Biochemist: The target is a DUF721 domain-containing protein from Reichenbachiellaceae.

Target sequence: MKEDPIKSFRNAFQGFLKEENLEHTYKQKQVIADWEKIMGKTIASRTTKMFFNQKTLFVKLSSAPLKSEMQNSKAQIIELIEKEIGKGEVEDVRFL

Starting antibody Fv: VH: QVQLVESGGGVVRPGRSLRLSCAASGFTFSSFDFNWVRQAPGKGLEWVAYIISTTGETYYRDSVKGRFTISRDDSKNTLYLQMNSLRTEDTAVYYCARDVDLPLQKLDGEDIIDVWGLGTTVTVSS VL: DIVMTQSPLSLSVTPGEPASISCRSSQSLQDILGYNLLDWYLQKPGHSPQLLIYLASNRESGVPDRFSGSGSGTEYTLKISRVEAEDVGVYYCMQSLHLPLTFGQGTKLEIK

Co-folded model of the target and the binder:
Amino acid sequence: MKEDPIKSFRNAFQGFLKEENLEHTYKQKQVIADWEKIMGKTIASRTTKMFFNQKTLFVKLSSAPLKSEMQNSKAQIIELIEKEIGKGEVEDVRFL
Amino acid sequence: QVQLVESGGGVVRPGRSLRLSCAASGFTFSSFDFNWVRQAPGKGLEWVAYIISTTGETYYRDSVKGRFTISRDDSKNTLYLQMNSLRTEDTAVYYCARDVDLPLQKLDGEDIIDVWGLGTTVTVSS
Amino acid sequence: DIVMTQSPLSLSVTPGEPASISCRSSQSLQDILGYNLLDWYLQKPGHSPQLLIYLASNRESGVPDRFSGSGSGTEYTLKISRVEAEDVGVYYCMQSLHLPLTFGQGTKLEIK
Repeated sequence: MKEDPIKSFRNAFQGFLKEENLEHTYKQKQVIADWEKIMGKTIASRTTKMFFNQKTLFVKLSSAPLKSEMQNSKAQIIELIEKEIGKGEVEDVRFL
Repeated sequence: QVQLVESGGGVVRPGRSLRLSCAASGFTFSSFDFNWVRQAPGKGLEWVAYIISTTGETYYRDSVKGRFTISRDDSKNTLYLQMNSLRTEDTAVYYCARDVDLPLQKLDGEDIIDVWGLGTTVTVSS
Repeated sequence: DIVMTQSPLSLSVTPGEPASISCRSSQSLQDILGYNLLDWYLQKPGHSPQLLIYLASNRESGVPDRFSGSGSGTEYTLKISRVEAEDVGVYYCMQSLHLPLTFGQGTKLEIK
């Protein structure tokens, strides 16, 4: 049985990323890059700044009423993020 | 009397460029996000591009990414679509469309497209 | 991309009779705030689209009350209780949950 060349490349690349810090940084950048894909147009269009500090994602929103509503939905938001990057990468989300 | 009026359409050959304008009146232009939506002859509606008022961030459908550029000039109340490397499949009526943020207590946080322009026709043919 | 499927694609209605148009999405259009991000537009012959219904069931200002929208998740319906001659045109559903914004194929309504 011959190994699929594409699968072999994927395994090698994922091995390179598995250095703990490199993999975590890559996943955090993926969340920021894919924010509209994760949260939808409405949230993304009102997001003016995003950054991580440790495992806390900070999100600046341009709408104070939306900020209020999002603070009540943190568990759902973390679940949506976890569907994209896996569990354990984001422990809290804070809205500014 | 909110109004959007597109201009700059025309007949061009494949590979050429056009710039569409959408002149806005009757509202505070800088407070709104905008879309371009197109409709090929005898076909349905197809979203093209979107620009955010607060950040200026832009989004495009895959088939135009790298060829089209949406932009806005808030001092002129005008939205633009720069269309480069035009193809025959870009032939359509092009509409600009305004996003409006819904009132706070009932539907806050949700945008809707509430106003469409009159449309401008782009024909790409050899 | 979220695929929007309208049915029927063409509809011929006797004046005064009801009409119903369905729209199905390839995934739920409900956002984390609980809203269903599905809008309905009418494009009358020779005109640009105009908003009829937003967020599945809210009628836009100036739209007659014979138009109503309903549905949630992946299935939505636009109803016209009594069709009038001015209602002719093409009806589109659109989802606004994710970019790219996507429309149904359109439903052409004609009077018999």

Structural biologist: Every structure and binding outcome here is predicted rather than measured.

Biochemist: With each chain numbered sequentially, H: and L: marking the antibody's heavy and light chains, and target residues unprefixed, how does H:Y59N/H:D108Y fare?

Structural biologist: H:Tyr59 has no stable target contact, while H:Asp108 rests against Pro65, near the similarly charged Glu69. The candidate ranks lower than the starting design, our reference. It has no reliable pose, so I can't blame either mutation.

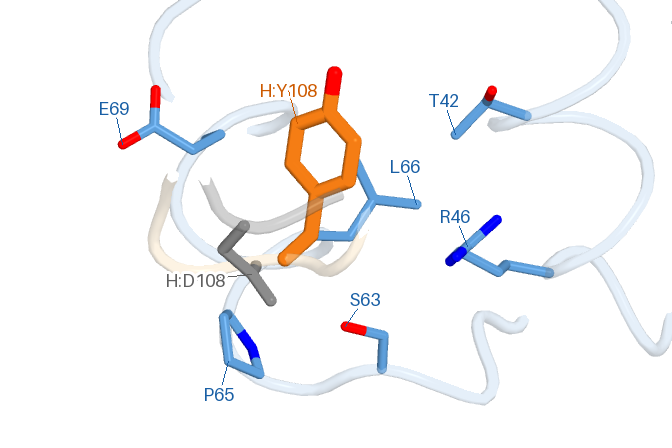
H:D108Y near Pro65, Leu66 and Glu69, with the old side chain gray, the new one orange and target residues blue. The close-ups each come from a single predicted structure, whose polar contacts are dashed; only those that persist from model to model count as bonds in the text.

Biochemist: What about H:Y50D/H:T55S?

Structural biologist: In CDR-H2, H:Tyr50 lies against Lys41 and Ser45, and H:Thr55 against Thr48. Computed binding goes down. The new arrangement is uncertain, but both smaller side chains may give up packing.

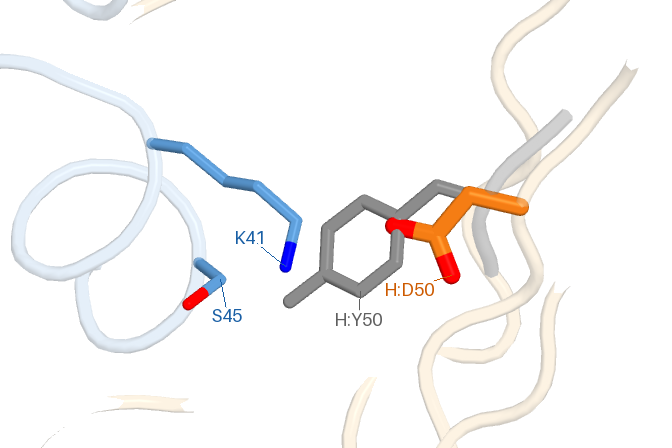
H:Y50D beside Lys41 and Ser45.

Biochemist: And L:S96N, in CDR-L3?

Structural biologist: L:Ser96 only grazes Lys41. Predicted affinity is essentially unchanged, and the reference stays. Asparagine makes the same marginal contact, apparently adding little.

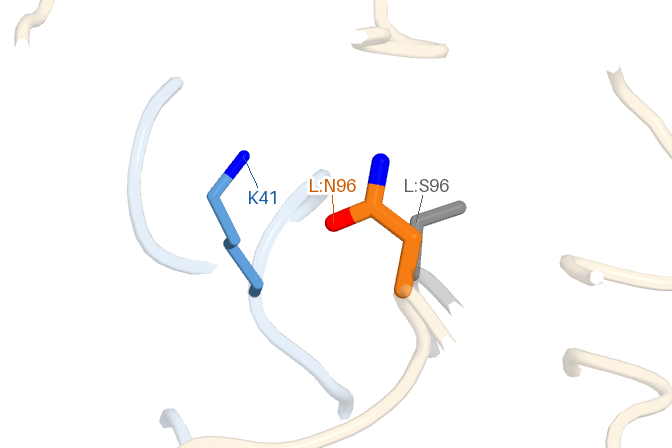
L:S96N beside Lys41.

Biochemist: What does H:Y50K do?

Structural biologist: It replaces the ring that meets Lys41 and Ser45, and the candidate underperforms badly in silico. No dependable pose emerges, though lost packing and a positive charge beside Lys41 are plausible causes.

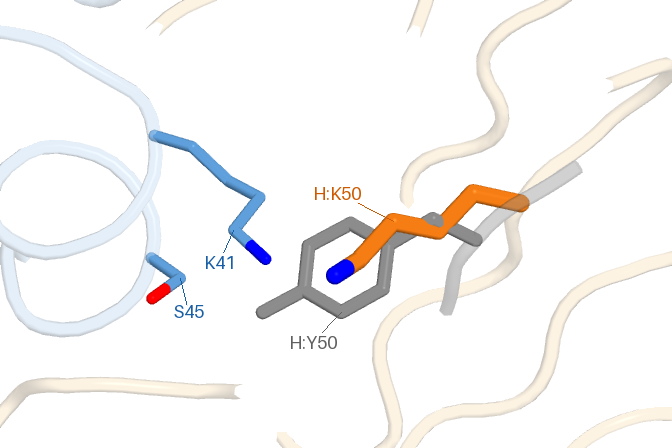
H:Y50K with Lys41 and Ser45.

Biochemist: How about L:D31N?

Structural biologist: L:Asp31, in CDR-L1, makes no consistent contact with the target. The mutation is computed to be unfavorable. It removes a negative charge, but the pose is unresolved and contacts don't explain the result.

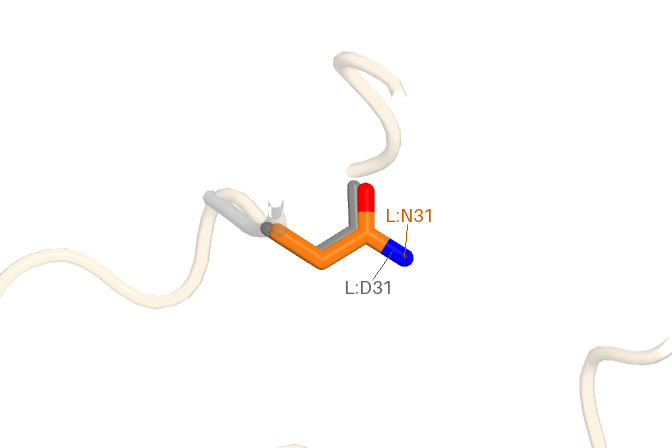
L:D31N, with no target residue close enough to draw.

Biochemist: And H:Y50H?

Structural biologist: This swaps the tyrosine against Lys41 and Ser45 for a smaller ring. Predicted affinity is lower. Without a trustworthy pose, I can only infer that histidine, like aspartate and lysine, fails to reproduce tyrosine's packing.

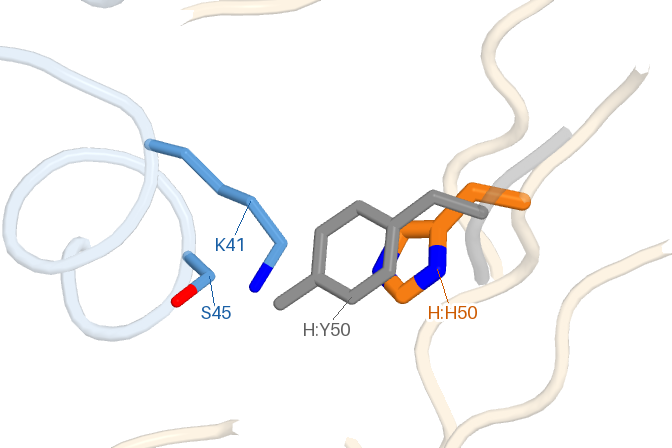
H:Y50H next to Lys41 and Ser45.

Biochemist: What happens with L:L33R?

Structural biologist: L:Leu33, in CDR-L1, leans on Glu69. The candidate ranks about level with the reference and isn't kept. Arginine forms a salt bridge with Glu69 and reaches Thr42 and Leu66, while L:Ile32 picks up Ser73. The cost of desolvating and ordering arginine may cancel those gains.

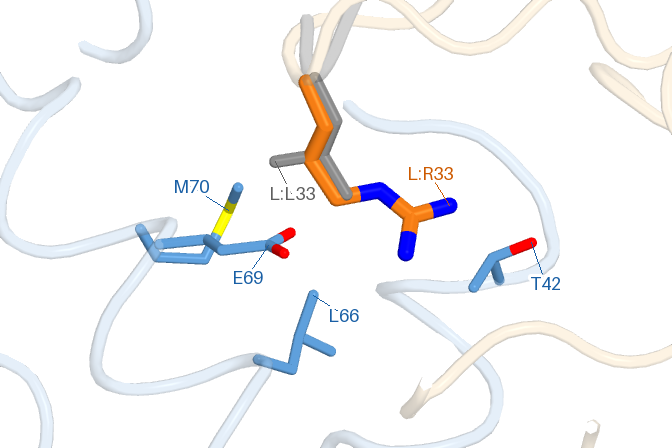
L:L33R among Thr42, Leu66, Glu69 and Met70.

Biochemist: How does H:T54H/L:L101Q compare?

Structural biologist: H:Thr54 lightly brushes Ser45, Thr48 and Ser62, and L:Leu101 sits against Lys41. The pair underperforms in silico, with no clear binding geometry. Crowding by histidine or the loss of leucine's nonpolar contact could be responsible.

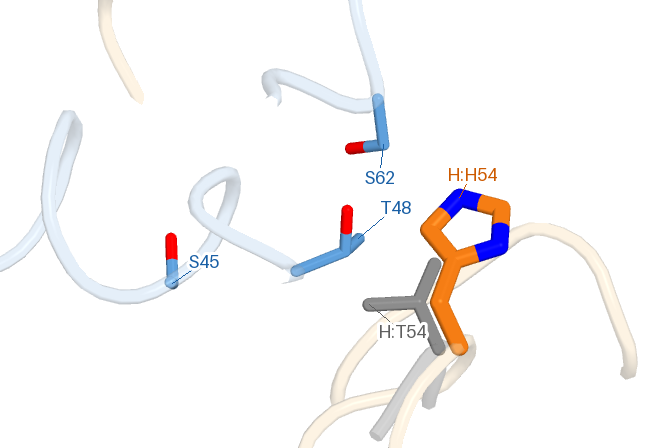
H:T54H near Ser45, Thr48 and Ser62.

Biochemist: What about H:G109Y, in CDR-H3?

Structural biologist: H:Gly109 makes only glancing contact with Thr42 and Arg46. Computed binding holds steady, so glycine stays. The tyrosine residue makes a backbone hydrogen bond to Arg46 and lies against Pro65, Leu66 and Glu69. Losing glycine's conformational freedom might offset that.

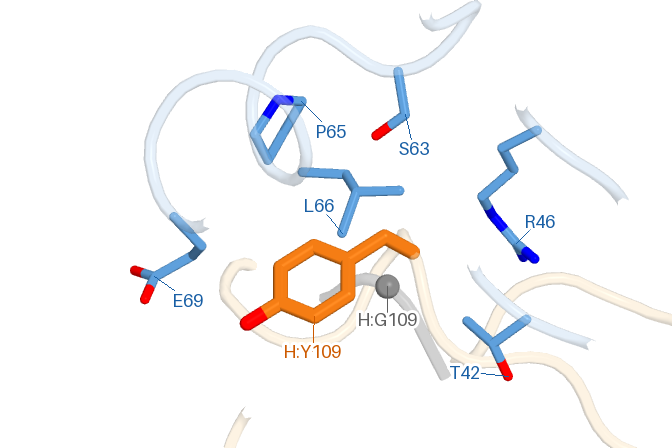
H:G109Y with Arg46, Pro65, Leu66 and Glu69.

Biochemist: And H:I52S?

Structural biologist: H:Ile52, in CDR-H2, rests on Ser45. This candidate ranks lower. Its pose is uncertain, but serine may be too small to maintain the contact.

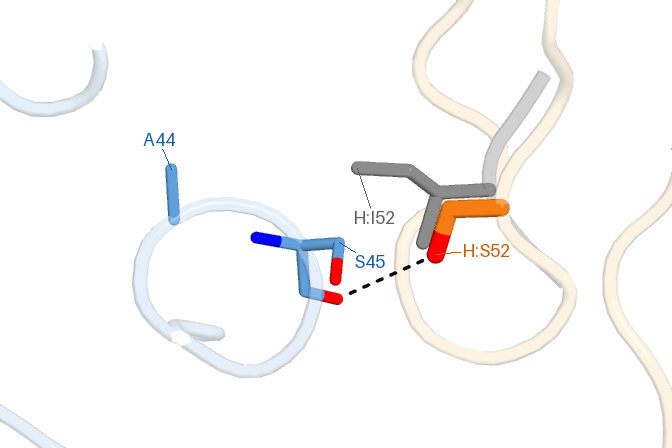
H:I52S beside Ala44 and Ser45.

Biochemist: What does L:H98R do?

Structural biologist: L:His98, in CDR-L3, hydrogen-bonds to the Glu36 backbone and contacts Lys37. Computed binding goes down. Arginine can't be placed reliably, though it may lose that bond and bring positive charge too near Lys37.

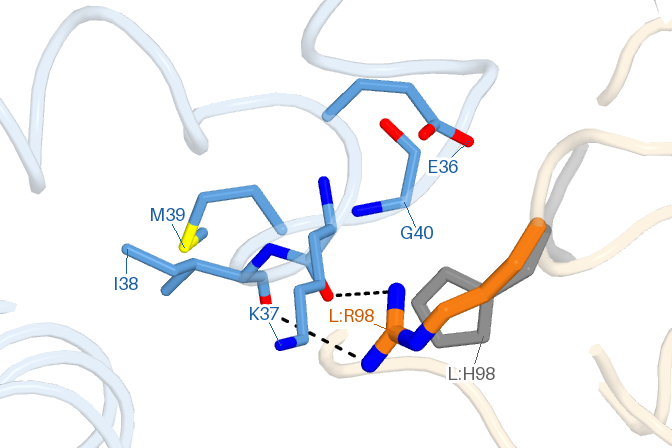
L:H98R along the target stretch from Glu36 to Gly40.

Biochemist: How about H:I52T/L:L99F?

Structural biologist: H:Ile52 touches Ser45, while L:Leu99 lies against Glu36 and Lys41, with a backbone hydrogen bond to Glu36. Predicted affinity is about the same, and the reference stands. Both replacements preserve those contacts, which fits a neutral result, although opposing effects could also cancel.

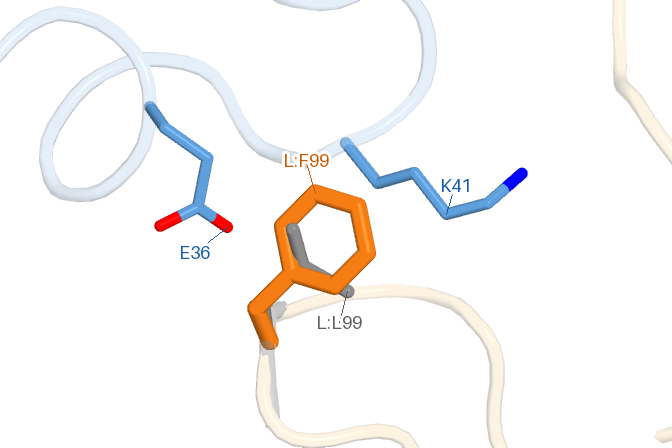
L:L99F beside Glu36 and Lys41.

Biochemist: And H:G109N?

Structural biologist: This replaces the glycine that skims Thr42 and Arg46. It is computed to be neutral and isn't carried forward. Asparagine gains a backbone hydrogen bond to Arg46 and touches Pro65 and Leu66, while H:Tyr50 loses Ser45. As with tyrosine here, the added contacts may merely repay the cost of replacing glycine.

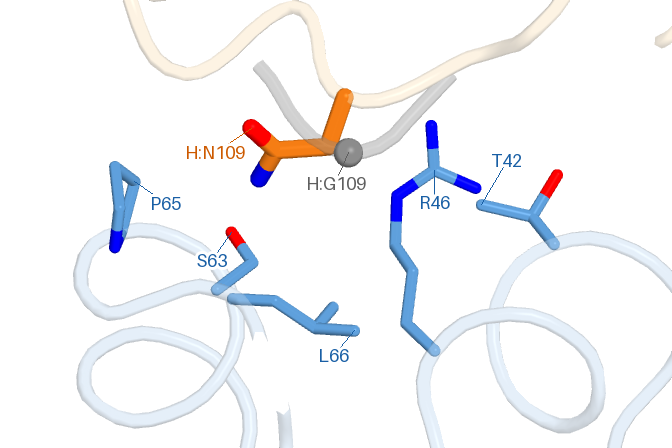
H:G109N near Arg46, Pro65 and Leu66.

Biochemist: What happens with H:L107R/H:D111L?

Structural biologist: Both are in CDR-H3, where H:Leu107 has no persistent target contact and H:Asp111 forms salt bridges with Lys41 and Arg46. The candidate outperforms the reference in silico and takes its place.

H:Arg107 has no stable partner either, but H:Leu111 nestles against Thr42 and Arg46, with a backbone hydrogen bond to Thr42. L:His98 gains a hydrogen bond to Glu36, while H:Tyr50 loses Ser45 and L:Leu101 loses Lys41. Since H:Asp99 and H:Asp101 already pair with Lys41 and Arg46, nonpolar packing may be worth more than another buried carboxylate. Still, neither mutation is tested alone.

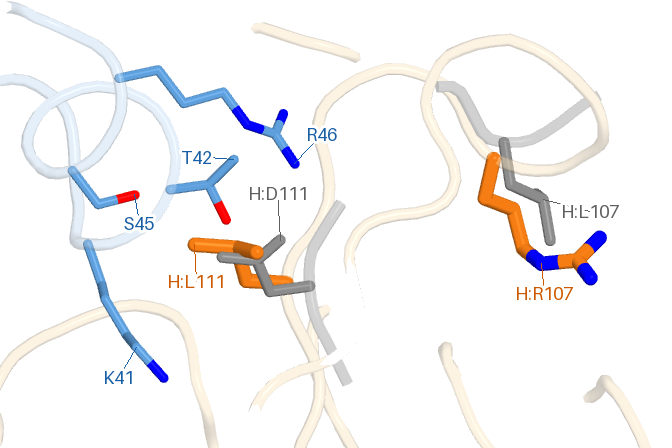
H:L107R/H:D111L with Lys41, Thr42, Ser45 and Arg46.

Biochemist: On that reference, what does H:D33M/L:L99Y do?

Structural biologist: H:Asp33, in CDR-H1, just brushes Ser45, and L:Leu99 contacts Glu36 and Lys41. Predicted affinity is far lower, and no reliable pose appears. Removing an acid near a basic patch could hurt, as could burying tyrosine's hydroxyl, but I can't separate the two.

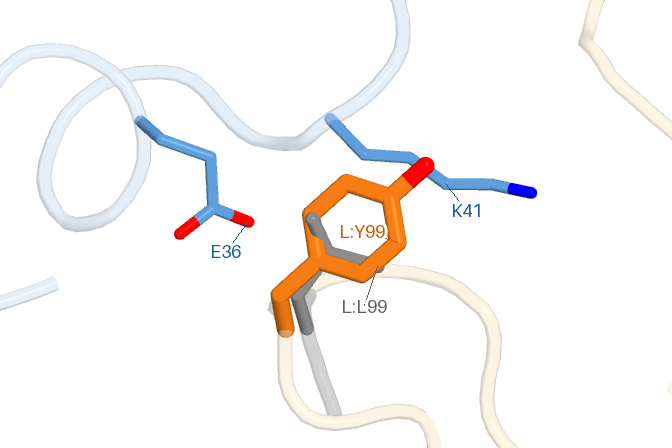
L:L99Y near Glu36 and Lys41.

Biochemist: And H:I52T by itself?

Structural biologist: H:Ile52 still rests on Ser45. Computed binding goes up, making this the reference. Threonine keeps that contact, H:Tyr50 regains Ser45, and H:Thr54 adds a hydrogen bond to the Ser45 backbone, although H:Leu111 loses its packing and bond with Thr42. Threonine is smaller than isoleucine but, unlike serine, still branched, which may let the loop settle while preserving packing.

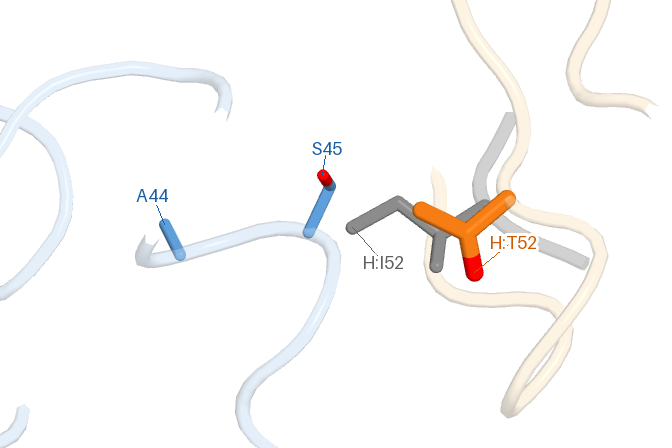
H:I52T next to Ala44 and Ser45.

Biochemist: How does H:D108A fare?

Structural biologist: H:Asp108 holds its negative charge near Glu69. The mutation is computed to be favorable and joins the reference. Alanine only skims Pro65 and Leu66, and L:Ile32 gains contact with Leu80. Relief of repulsion is the likely reason. H:D108Y also removes the charge, but its bulk or the accompanying H:Y59N may mask any benefit.

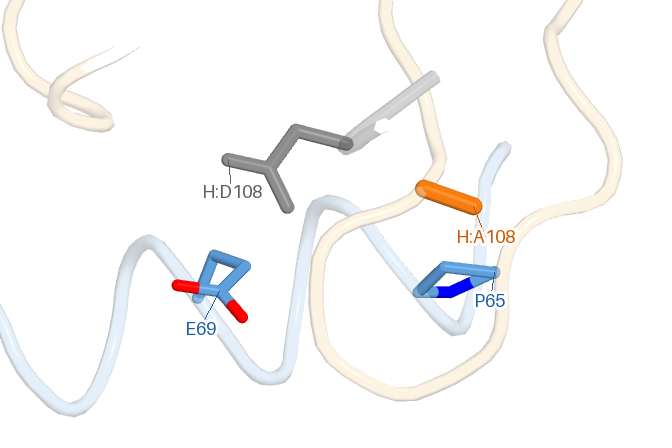
H:D108A beside Pro65 and Glu69.

Biochemist: What about L:S96N/L:L99F?

Structural biologist: L:Ser96 grazes Lys41, and L:Leu99 meets Glu36 and Lys41. The candidate ranks higher and becomes the reference. L:Asn96 now presses against Lys41 and hydrogen-bonds to it, while L:Phe99 keeps leucine's contacts. H:Leu111 recovers its backbone bond to Thr42, and H:Tyr50 loses Ser45.

Both mutations appear in earlier neutral candidates, so the gain may depend on their pairing or on the altered heavy chain.

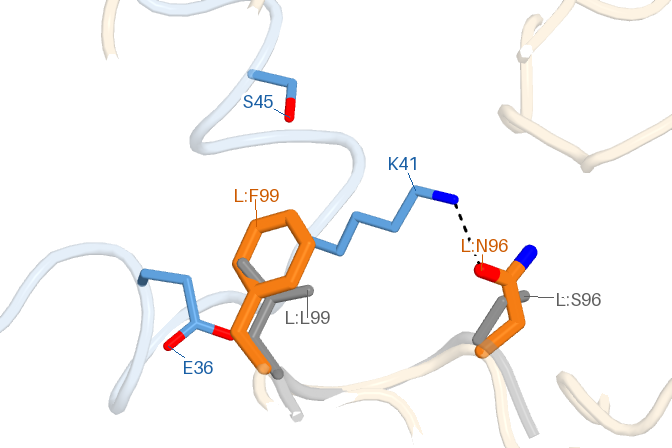
L:S96N/L:L99F with Glu36, Lys41 and Ser45.

Biochemist: Which design is best overall?

Structural biologist: This reference, carrying H:I52T/H:L107R/H:D108A/H:D111L/L:S96N/L:L99F. It ranks far higher than the start, and its interface is predicted with confidence.

Final sequence: VH: QVQLVESGGGVVRPGRSLRLSCAASGFTFSSFDFNWVRQAPGKGLEWVAYITSTTGETYYRDSVKGRFTISRDDSKNTLYLQMNSLRTEDTAVYYCARDVDLPLQKRAGELIIDVWGLGTTVTVSS VL: DIVMTQSPLSLSVTPGEPASISCRSSQSLQDILGYNLLDWYLQKPGHSPQLLIYLASNRESGVPDRFSGSGSGTEYTLKISRVEAEDVGVYYCMQNLHFPLTFGQGTKLEIK

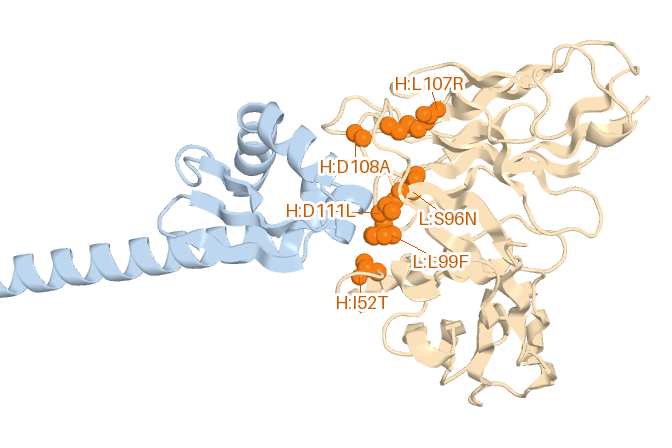
The whole final complex, with the target pale blue, the binder pale orange and side chains that differ from the start as orange spheres.

Biochemist: So what does this target want from a binder?

Structural biologist: The predictions favor surrounding Lys41 and Arg46 with both polar partners and nonpolar surface. Lys41 takes a salt bridge from H:Asp99, a hydrogen bond from L:Asn96 and a backbone-to-backbone bond from L:Leu97, with H:Tyr50, H:Leu111 and L:Phe99 packed around it. Arg46 pairs with H:Asp33 and H:Asp101 and also lies against H:Leu111, while neighboring Thr42 hydrogen-bonds to H:Glu110.

Around that core, they favor compact, branched side chains near Ser45 and Thr48, namely H:Thr52, H:Thr54 and H:Thr55. L:His98 supplies hydrogen bonds to Glu36, L:Ile32 covers a largely nonpolar patch including Met39, Ile77 and Leu80, and the small, neutral H:Ala108 suits the area near Glu69.

They argue against an acid at H:108, serine at H:52, arginine at L:98, asparagine at L:31, and charged or smaller polar replacements for H:Tyr50. Extra contacts around Leu66 from H:109 or L:33 bring no predicted gain on their own.